# Fitting a nanobody to a bacterial KTSC domain-containing protein

A strand backbone offers hydrogen bonds to any chain that lines up beside it, but the side chains around it still have to be accommodated. On this bacterial KTSC domain-containing protein, such a strand lies next to helices, and nonpolar groups are interspersed with charges of both signs. A binder, here a nanobody, must cover the greasy surface without stranding a charge.

Target sequence: MTLFKKIPVTFADKDYEIRVLYDDASIHVIAFLNNHPANGYRYQIKIPTEFDVERVLGTDVVEELVEMSKNDIIEKRWENLLKVMHENKQRK

Starting nanobody: QVQLVESGGGLVQPRGSLRLSCAASGFTVSDWRVSWYRQAPGKEREMVSTIIGYLIIDNYSDSVKGRFTISRDNAKNTVYLHMNSLKPEDTAVYYCNARDDSDNPWGQGTQVTVSS

The two are predicted to dock like this:
């Protein structure tokens, strides 16, 4: 996987980093904290092999996924999901 | 005008499969971005999968990872969501939506209920 860009996001005194990564078949948008994936939310664009991944990297589609990843951090979606799973609906 | 109608929801057993349909009129589905979203009780609406041109964009989170496939039938002007290995946590109202140069209101959606 090749790194295309990093977008820093500071929230609740934690320094997250959204990374856009790619290879010849896909683009991934993943939030990191301390060099580890920060949550269970991530996005993947699948690209047919006859098409140029680098042209897709420069599109609004990638920027939308970056914004979606920022919102997942700020709205604490992963934290809220874990809390619901452990406290209220499922013990296991 | 532009219209999207969701269908195909229902009651299904765990590990079952279901195909949702998003039938379009007033535009050609291959020219627009068409997305499937879902909203479970007490949760925010989340994108499940999107098709735009030749691109497929998936929510690759652990809750959905690899179980849902979006597809498009240009002859029927319809987009599908094929759901496999269904789990109770997939219970939600599923919506399709097309993005263009304007905000489109959400439709009624189609209810998917997975129960043992």
């Amino acid at each position: 996987m090749t790194l295309f860009k990093k977008i820093p996001v500071t929230f609740a005194d934690k320094d997250y980093e959204i990374r856009v990564l790619y290879d010849d078949a896909s683009i991934h948008v993943i939030a990191f904290l301390n060099n580890h994936p920060a949550n269970g939310y991530r996005y993947q664009i699948k690209i047919p092999t006859e098409f140029d991944v680098e042209r897709v990297l420069g599109t609004d589609v990638v920027e939308e996924l970056v914004e979606m990843s920022k919102n997942d951090i700020i709205e604490k979606r992963w934290e809220n999901l874990l809390k619901v799973m452990h406290e209220n609906k499922q013990r296991k | 005008q532009v219209q999207l109608v969701e269908s195909g929801g229902g009651l299904v057993q765990p590990r079952g499969s279901l195909r949702l349909s998003c039938a379009a009129s007033g535009f050609t589905v291959s020219d627009w971005r068409v997305s499937w979203y879902r909203q479970a009780p007490g949760k925010e609406r989340e994108m499940v999968s999107t098709i735009i041109g030749y691109l497929i964009i998936d929510n690759y989170s652990d809750s959905v990872k690899g179980r849902f496939t979006i597809s498009r039938d240009n002859a029927k002007n319809t987009v599908y969501l094929h759901m496999n290995s269904l789990k109770p946590e997939d219970t939600a109202v599923y919506y399709c939506n097309a993005r263009d140069d304007s905000d489109n209101p959400w439709g009624q959606g189609t209810q998917v209920t997975v129960s043992s």

All structures and binding changes below are computed by a model of each complex, and none is measured. Residues are numbered sequentially along each chain, not by an antibody scheme.

At the start, the nanobody's CDR2 loop and the adjoining framework run alongside the target's strand from Arg42 to Lys46, while CDR1 and CDR3 reach a helix. Each mutant is made from the running best, initially the starting nanobody, and compared with it. Swaps always refer to the binder.

## The helix and the strand edge

Q: What does R33V/D58S do?

A: Computed binding falls sharply. In the starting design, binder Arg33 in CDR1 forms a salt bridge with target Glu64. Binder Asp58 in CDR2 forms one with target Lys46 and also hydrogen-bonds to Gln44, backbone to backbone. Neither replacement is charged, which may explain the drop, but the mutant has no reliable pose and the swaps cannot be judged separately.

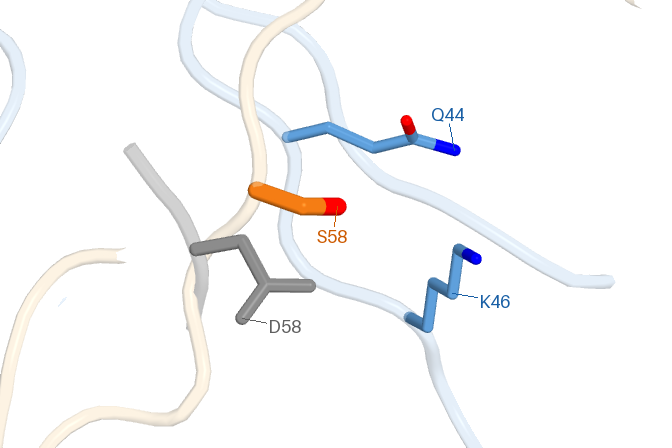
The D58S swap near target Gln44 and Lys46, with the old side chain in gray, the new one in orange and target residues in blue. Throughout, dashed lines are the polar contacts of just the one model drawn; some don't hold up in repeat predictions, and the text doesn't count them.

Q: How does R99L, in CDR3, fare?

A: Computed binding goes down. Binder Arg99 also makes a salt bridge with target Glu64, and leucine has no charge to offer that carboxylate. The model cannot place the mutant with confidence, but this lone swap suggests that the charge pairing matters.

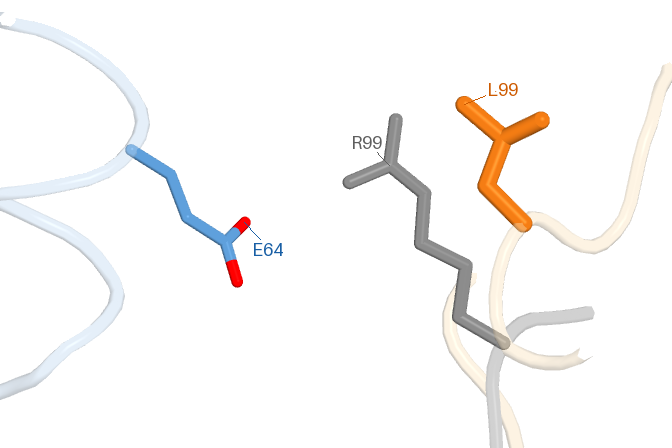
The R99L swap beside target Glu64.

Q: What comes of I57L, in CDR2?

A: Computed binding holds about level, so the swap is not carried forward. Binder Ile57 nestles against target Ile45 on the strand and Val61 and Leu65 on the helix, and leucine reaches the same residues. Binder Ser61 gains a hydrogen bond to the backbone of target Arg42, without evident benefit. This nonpolar patch appears to accept either branching pattern at the same volume.

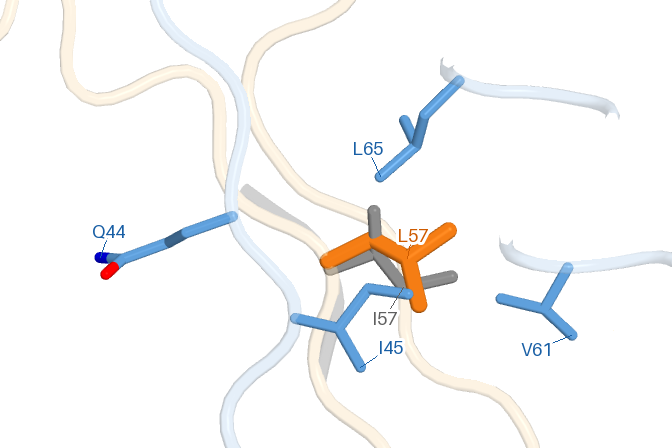
The I57L swap among target Gln44, Ile45, Val61 and Leu65.

Q: What happens with D58W?

A: There is a large drop in computed binding, and no dependable pose. Tryptophan gives up the salt bridge from binder Asp58 to target Lys46, and its bulk might disturb the backbone pairing with Gln44. Since the small serine also appears in a losing mutant, the missing charge is the simpler common explanation.

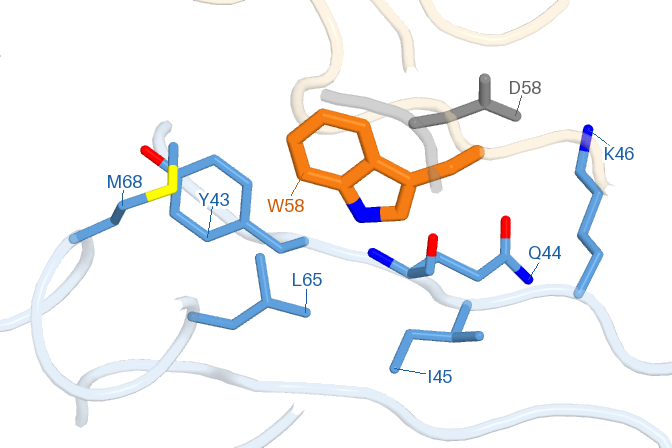
The D58W swap laid onto the earlier design's pose, near target Gln44, Ile45 and Lys46.

Q: And R33A/D103E?

A: This pair lowers computed binding and leaves the pose uncertain. Alanine cannot keep binder Arg33's salt bridge to target Glu64, whereas binder Asp103 in CDR3 has no stable target contact to lose. That makes position 33 the likelier cause, though the pair does not isolate it.

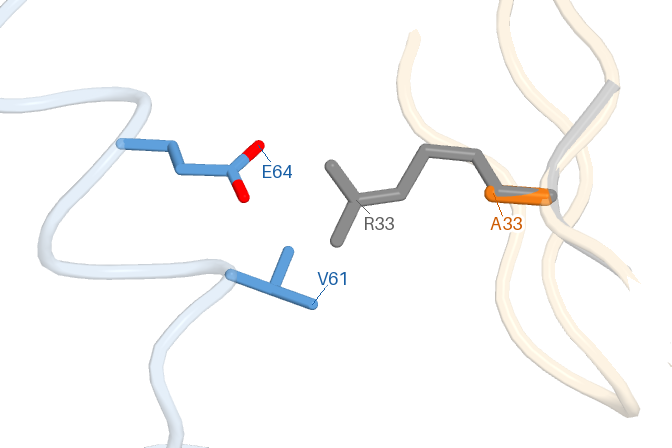
The R33A swap laid onto the earlier design's pose, near target Val61 and Glu64.

## Along CDR2 and around target Tyr43

Q: What does N59R do?

A: Computed binding rises steeply, and this mutant becomes the running best. Binder Asn59 only grazes target Arg42 and Tyr43. Arginine lies against Tyr41 and Tyr43, hydrogen-bonds to Tyr43 and forms a salt bridge with Asp72 on a helix. Its long chain and flat, charged tip seem well suited to aromatic rings with an acid beyond them. It also approaches the like charge of target Arg77, a cost that the new contacts apparently outweigh.

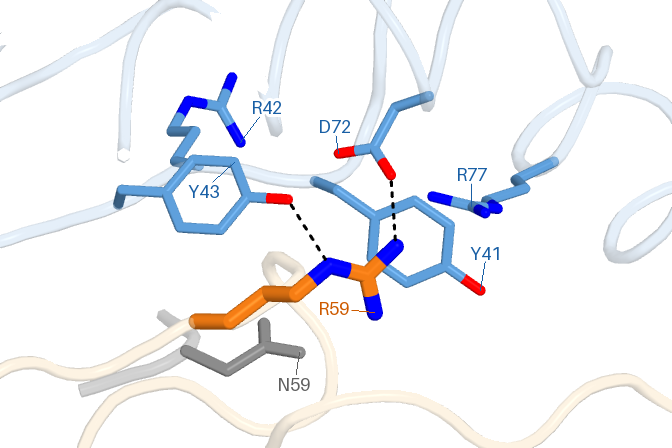
The N59R swap among target Tyr41, Arg42, Tyr43, Asp72 and Arg77.

Q: Where does R59Y take the design?

A: Computed binding goes far down, and the model settles on no clear pose. A tyrosine could in principle lie against target Tyr41 and Tyr43, but it cannot replace binder Arg59's salt bridge to Asp72. An aromatic ring with a hydroxyl seems insufficient here.

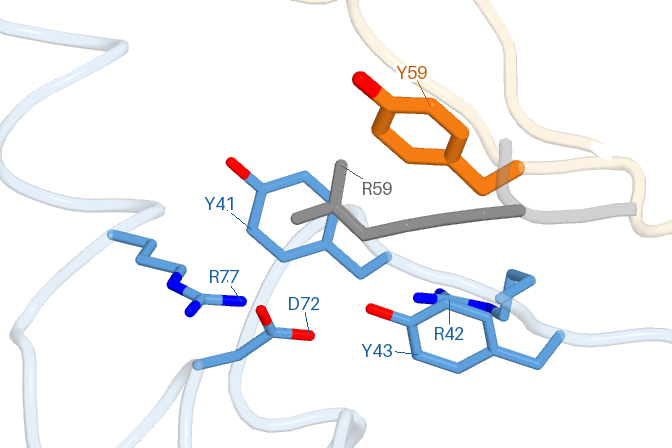
The R59Y swap near target Tyr41, Tyr43, Asp72 and Arg77.

Q: What is the effect of I56D/R59W?

A: Computed binding suffers badly, with no trustworthy pose. Binder Ile56 shares a backbone hydrogen bond with target Lys46 and rests against that residue. Aspartate might pair with the lysine, but it offers little nonpolar surface and generally favors strands less. Tryptophan meanwhile removes Arg59's charge pairing with target Asp72, which may be enough to explain the loss.

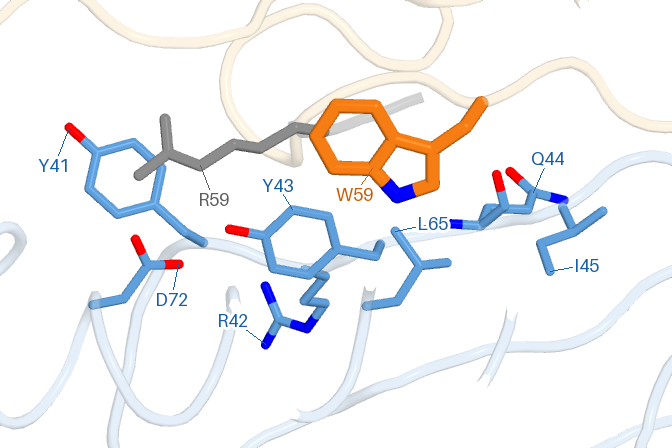
The R59W swap laid onto the earlier design's pose, near target Tyr41, Tyr43 and Asp72.

Q: How does I56F/I57V turn out?

A: It sends computed binding sharply down. Phenylalanine puts a bulky ring where binder Ile56 meets target Lys46, and valine shortens the side chain that fills the space among target Ile45, Val61 and Leu65. Crowding or underfilling could be responsible, but the pose is too uncertain to tell.

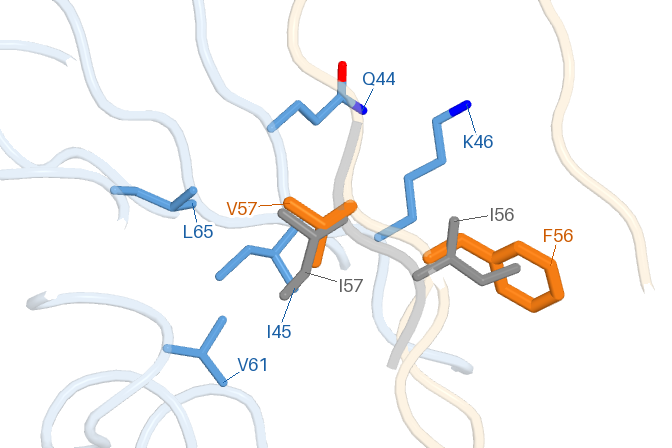
The I56F and I57V swaps near target Ile45, Lys46, Val61 and Leu65.

Q: What about R33W/R59N?

A: Computed binding drops a long way. Binder Trp33 leans on target Val61 and Glu64 in place of the salt bridge. Asn59 still touches target Tyr43 but loses the hydrogen bond to it, along with Tyr41 and Asp72. Elsewhere, binder Leu55 gains target Val61, while Ile56 and Ser61 lose their snug contacts with target Lys46 and Tyr41. Undoing N59R could account for the drop, so tryptophan's own effect is unclear.

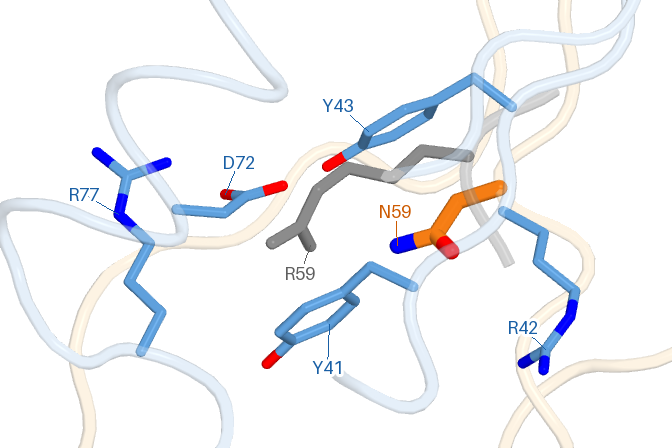
The R59N swap near target Tyr41, Tyr43, Asp72 and Arg77.

Q: What does Y54F change?

A: Computed binding is essentially unchanged, and the running best keeps its tyrosine. Either ring at this CDR2 position sits against Pro48 and Phe51 in a target loop, so the hydroxyl looks dispensable. Target Arg77 loses both its salt bridge with binder Glu44 and its unfavorable closeness to binder Arg59, changes that may offset each other.

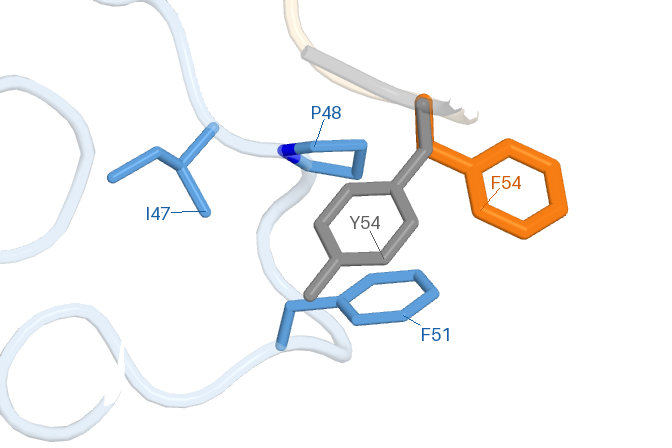
The Y54F swap beside target Ile47, Pro48 and Phe51.

Q: What follows from R59T?

A: The result is a steep fall in computed binding, without a well-defined pose. Threonine can hydrogen-bond, but it is short and neutral. It probably cannot extend along target Tyr41 and Tyr43 to Asp72 as binder Arg59 does.

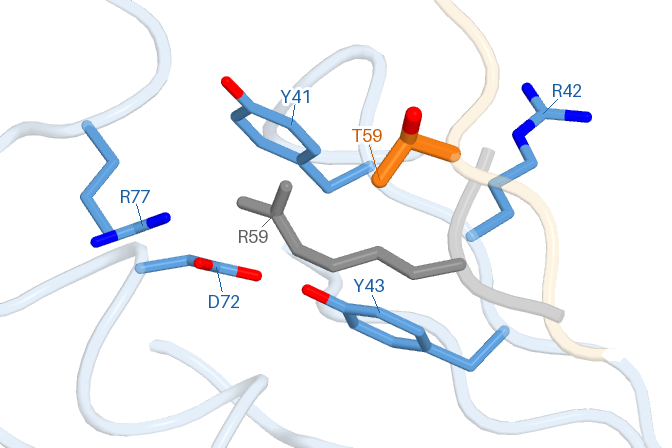
The R59T swap near target Tyr41, Tyr43, Asp72 and Arg77.

Q: How does R33Q/R59N compare?

A: Computed binding is much lower. Binder Gln33 only brushes target Glu64, and Asn59 makes slight contact with target Arg42 and Tyr43, so neither amide replaces its arginine's salt bridge. Binder Tyr60 gains contact with target Gln44 and Ser61 hydrogen-bonds to the Arg42 backbone, while Ile56 stops resting against Lys46. Again, the reversal at 59 obscures the effect of position 33.

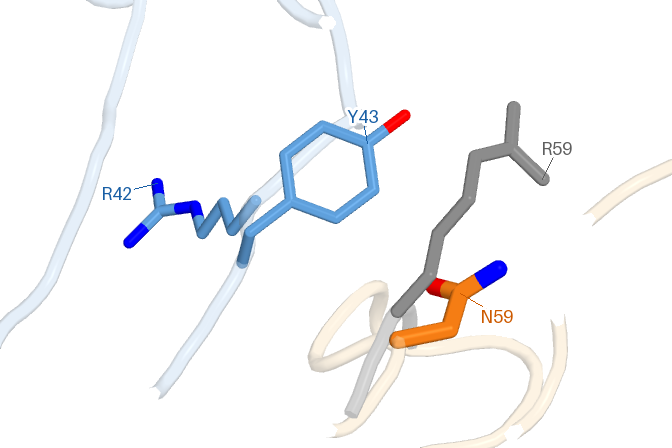
The R59N swap near target Arg42 and Tyr43, with the old binder laid onto the new pose.

Q: What happens with R59K?

A: Computed binding goes down heavily, and the mutant cannot be placed reliably. Lysine keeps the positive charge, so charge alone does not explain binder Arg59's advantage. Arginine's longer reach and flat guanidinium group probably let it meet the target's tyrosines and Asp72 at once, which lysine's compact amine may not manage.

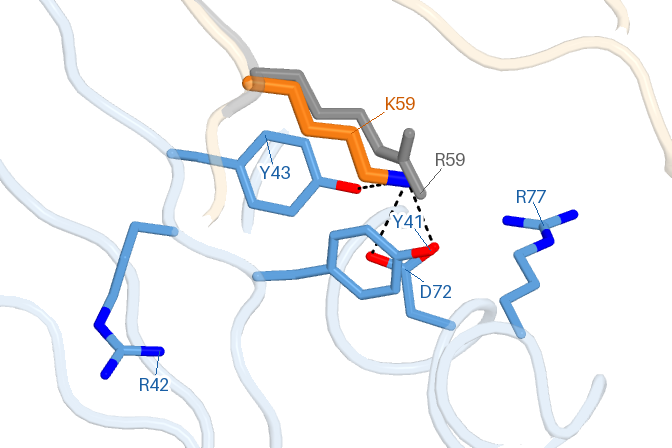
The R59K swap near target Tyr41, Tyr43, Asp72 and Arg77.

Q: What does L55F/I57Y do?

A: Computed binding takes a large step down, leaving no convincing pose. In the running best, binder Leu55 touches target Ile45, and Ile57 fits among Ile45, Val61 and Leu65. Aromatic rings may overfill this space, and tyrosine also brings a hydroxyl into nonpolar surroundings. Neither swap is tested alone.

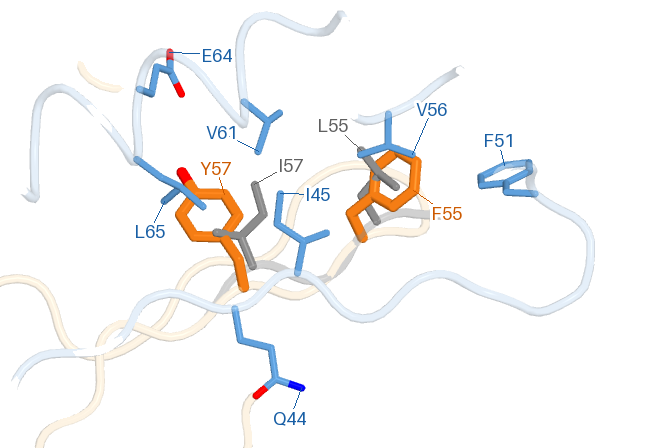
The L55F and I57Y swaps near target Ile45, Phe51, Val56, Val61 and Leu65.

## CDR1 and the nonpolar stretch of CDR2

Q: What comes of V29I/W32R, in CDR1?

A: Computed binding goes up, and both swaps join Arg59 in the running best. Neither binder position holds a stable contact with the target before or after, so the contacts do not explain the gain. An effect on the loop carrying Arg33 is conceivable, but neither swap can take the credit alone.

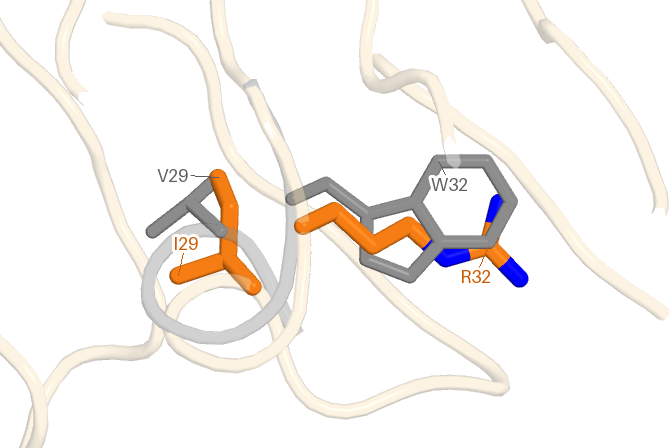
The V29I and W32R swaps, with no target residue close enough to be drawn.

Q: How does R33T fare?

A: Computed binding plunges. Binder Arg33's salt bridge with target Glu64 disappears, threonine finds no lasting contact, and the pose shifts. This swap isolates position 33, and it agrees with the paired mutants in suggesting that a long, positive side chain helps hold the nanobody against the helix.

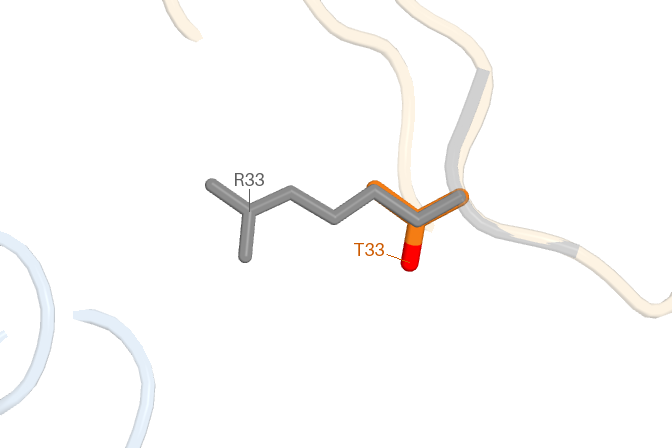
The R33T swap with the old binder laid onto the new pose, and no target residue close enough to be drawn.

Q: And L55V/I56L?

A: Computed binding ends up far lower. Binder Leu55 now spans target Ile45, Val56 and Val61, whereas the shorter valine only skims Ile45 and Lys46. Binder Leu56 keeps the backbone hydrogen bond to target Lys46 but loses the close fit against it. Binder Tyr54 gains contact with target Ile47, which does not make up the difference. Looser nonpolar packing is the likely cause, though each swap's share is unknown.

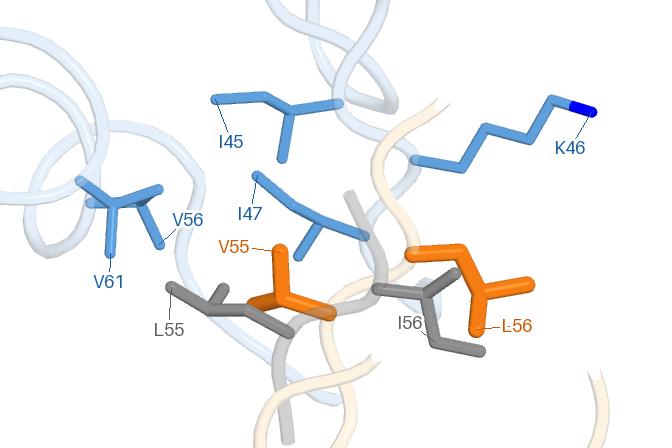
The L55V and I56L swaps near target Ile45, Lys46, Ile47, Val56 and Val61.

## The whole interface

The best design overall carries V29I/W32R/N59R. Its computed binding is far above that of the start, and its modelled interface is moderately confident.

Final nanobody: QVQLVESGGGLVQPRGSLRLSCAASGFTISDRRVSWYRQAPGKEREMVSTIIGYLIIDRYSDSVKGRFTISRDNAKNTVYLHMNSLKPEDTAVYYCNARDDSDNPWGQGTQVTVSS

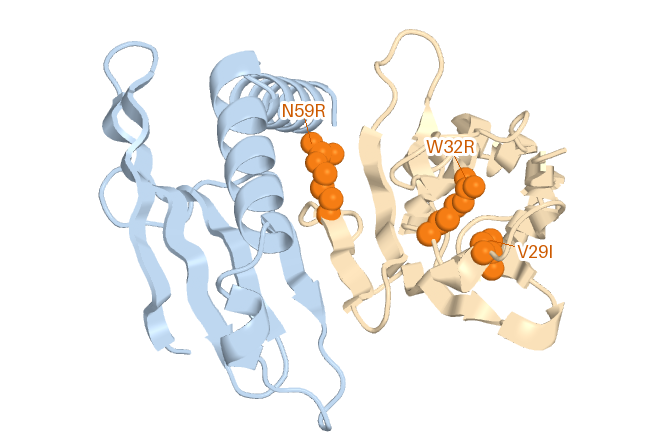
The final complex, with the target in pale blue, the binder in pale orange and the side chains that differ from the start as orange spheres.

The predictions favor a binder that pairs with the target's strand, with the backbones of positions 56, 58 and 60 meeting target Lys46, Gln44 and Arg42. Position 59 calls for arginine, which engages target Tyr41, Tyr43 and Asp72, and even lysine is a poor substitute. Arginines at 33 and 99 suit target Glu64, and aspartate at 58 suits target Lys46.

For the nonpolar surface, the predictions favor leucine at 55, isoleucine at 56, and isoleucine or leucine at 57. Tyrosine or phenylalanine serves at 54, against target Pro48 and Phe51. Ile29 and Arg32 are favored as a pair, for reasons the contacts leave open.

The changes to avoid, by these predictions, are neutral replacements at 33, 58, 59 and 99. Shrinking or enlarging the side chains at 55 to 57 also looks risky, although that evidence comes only from paired swaps.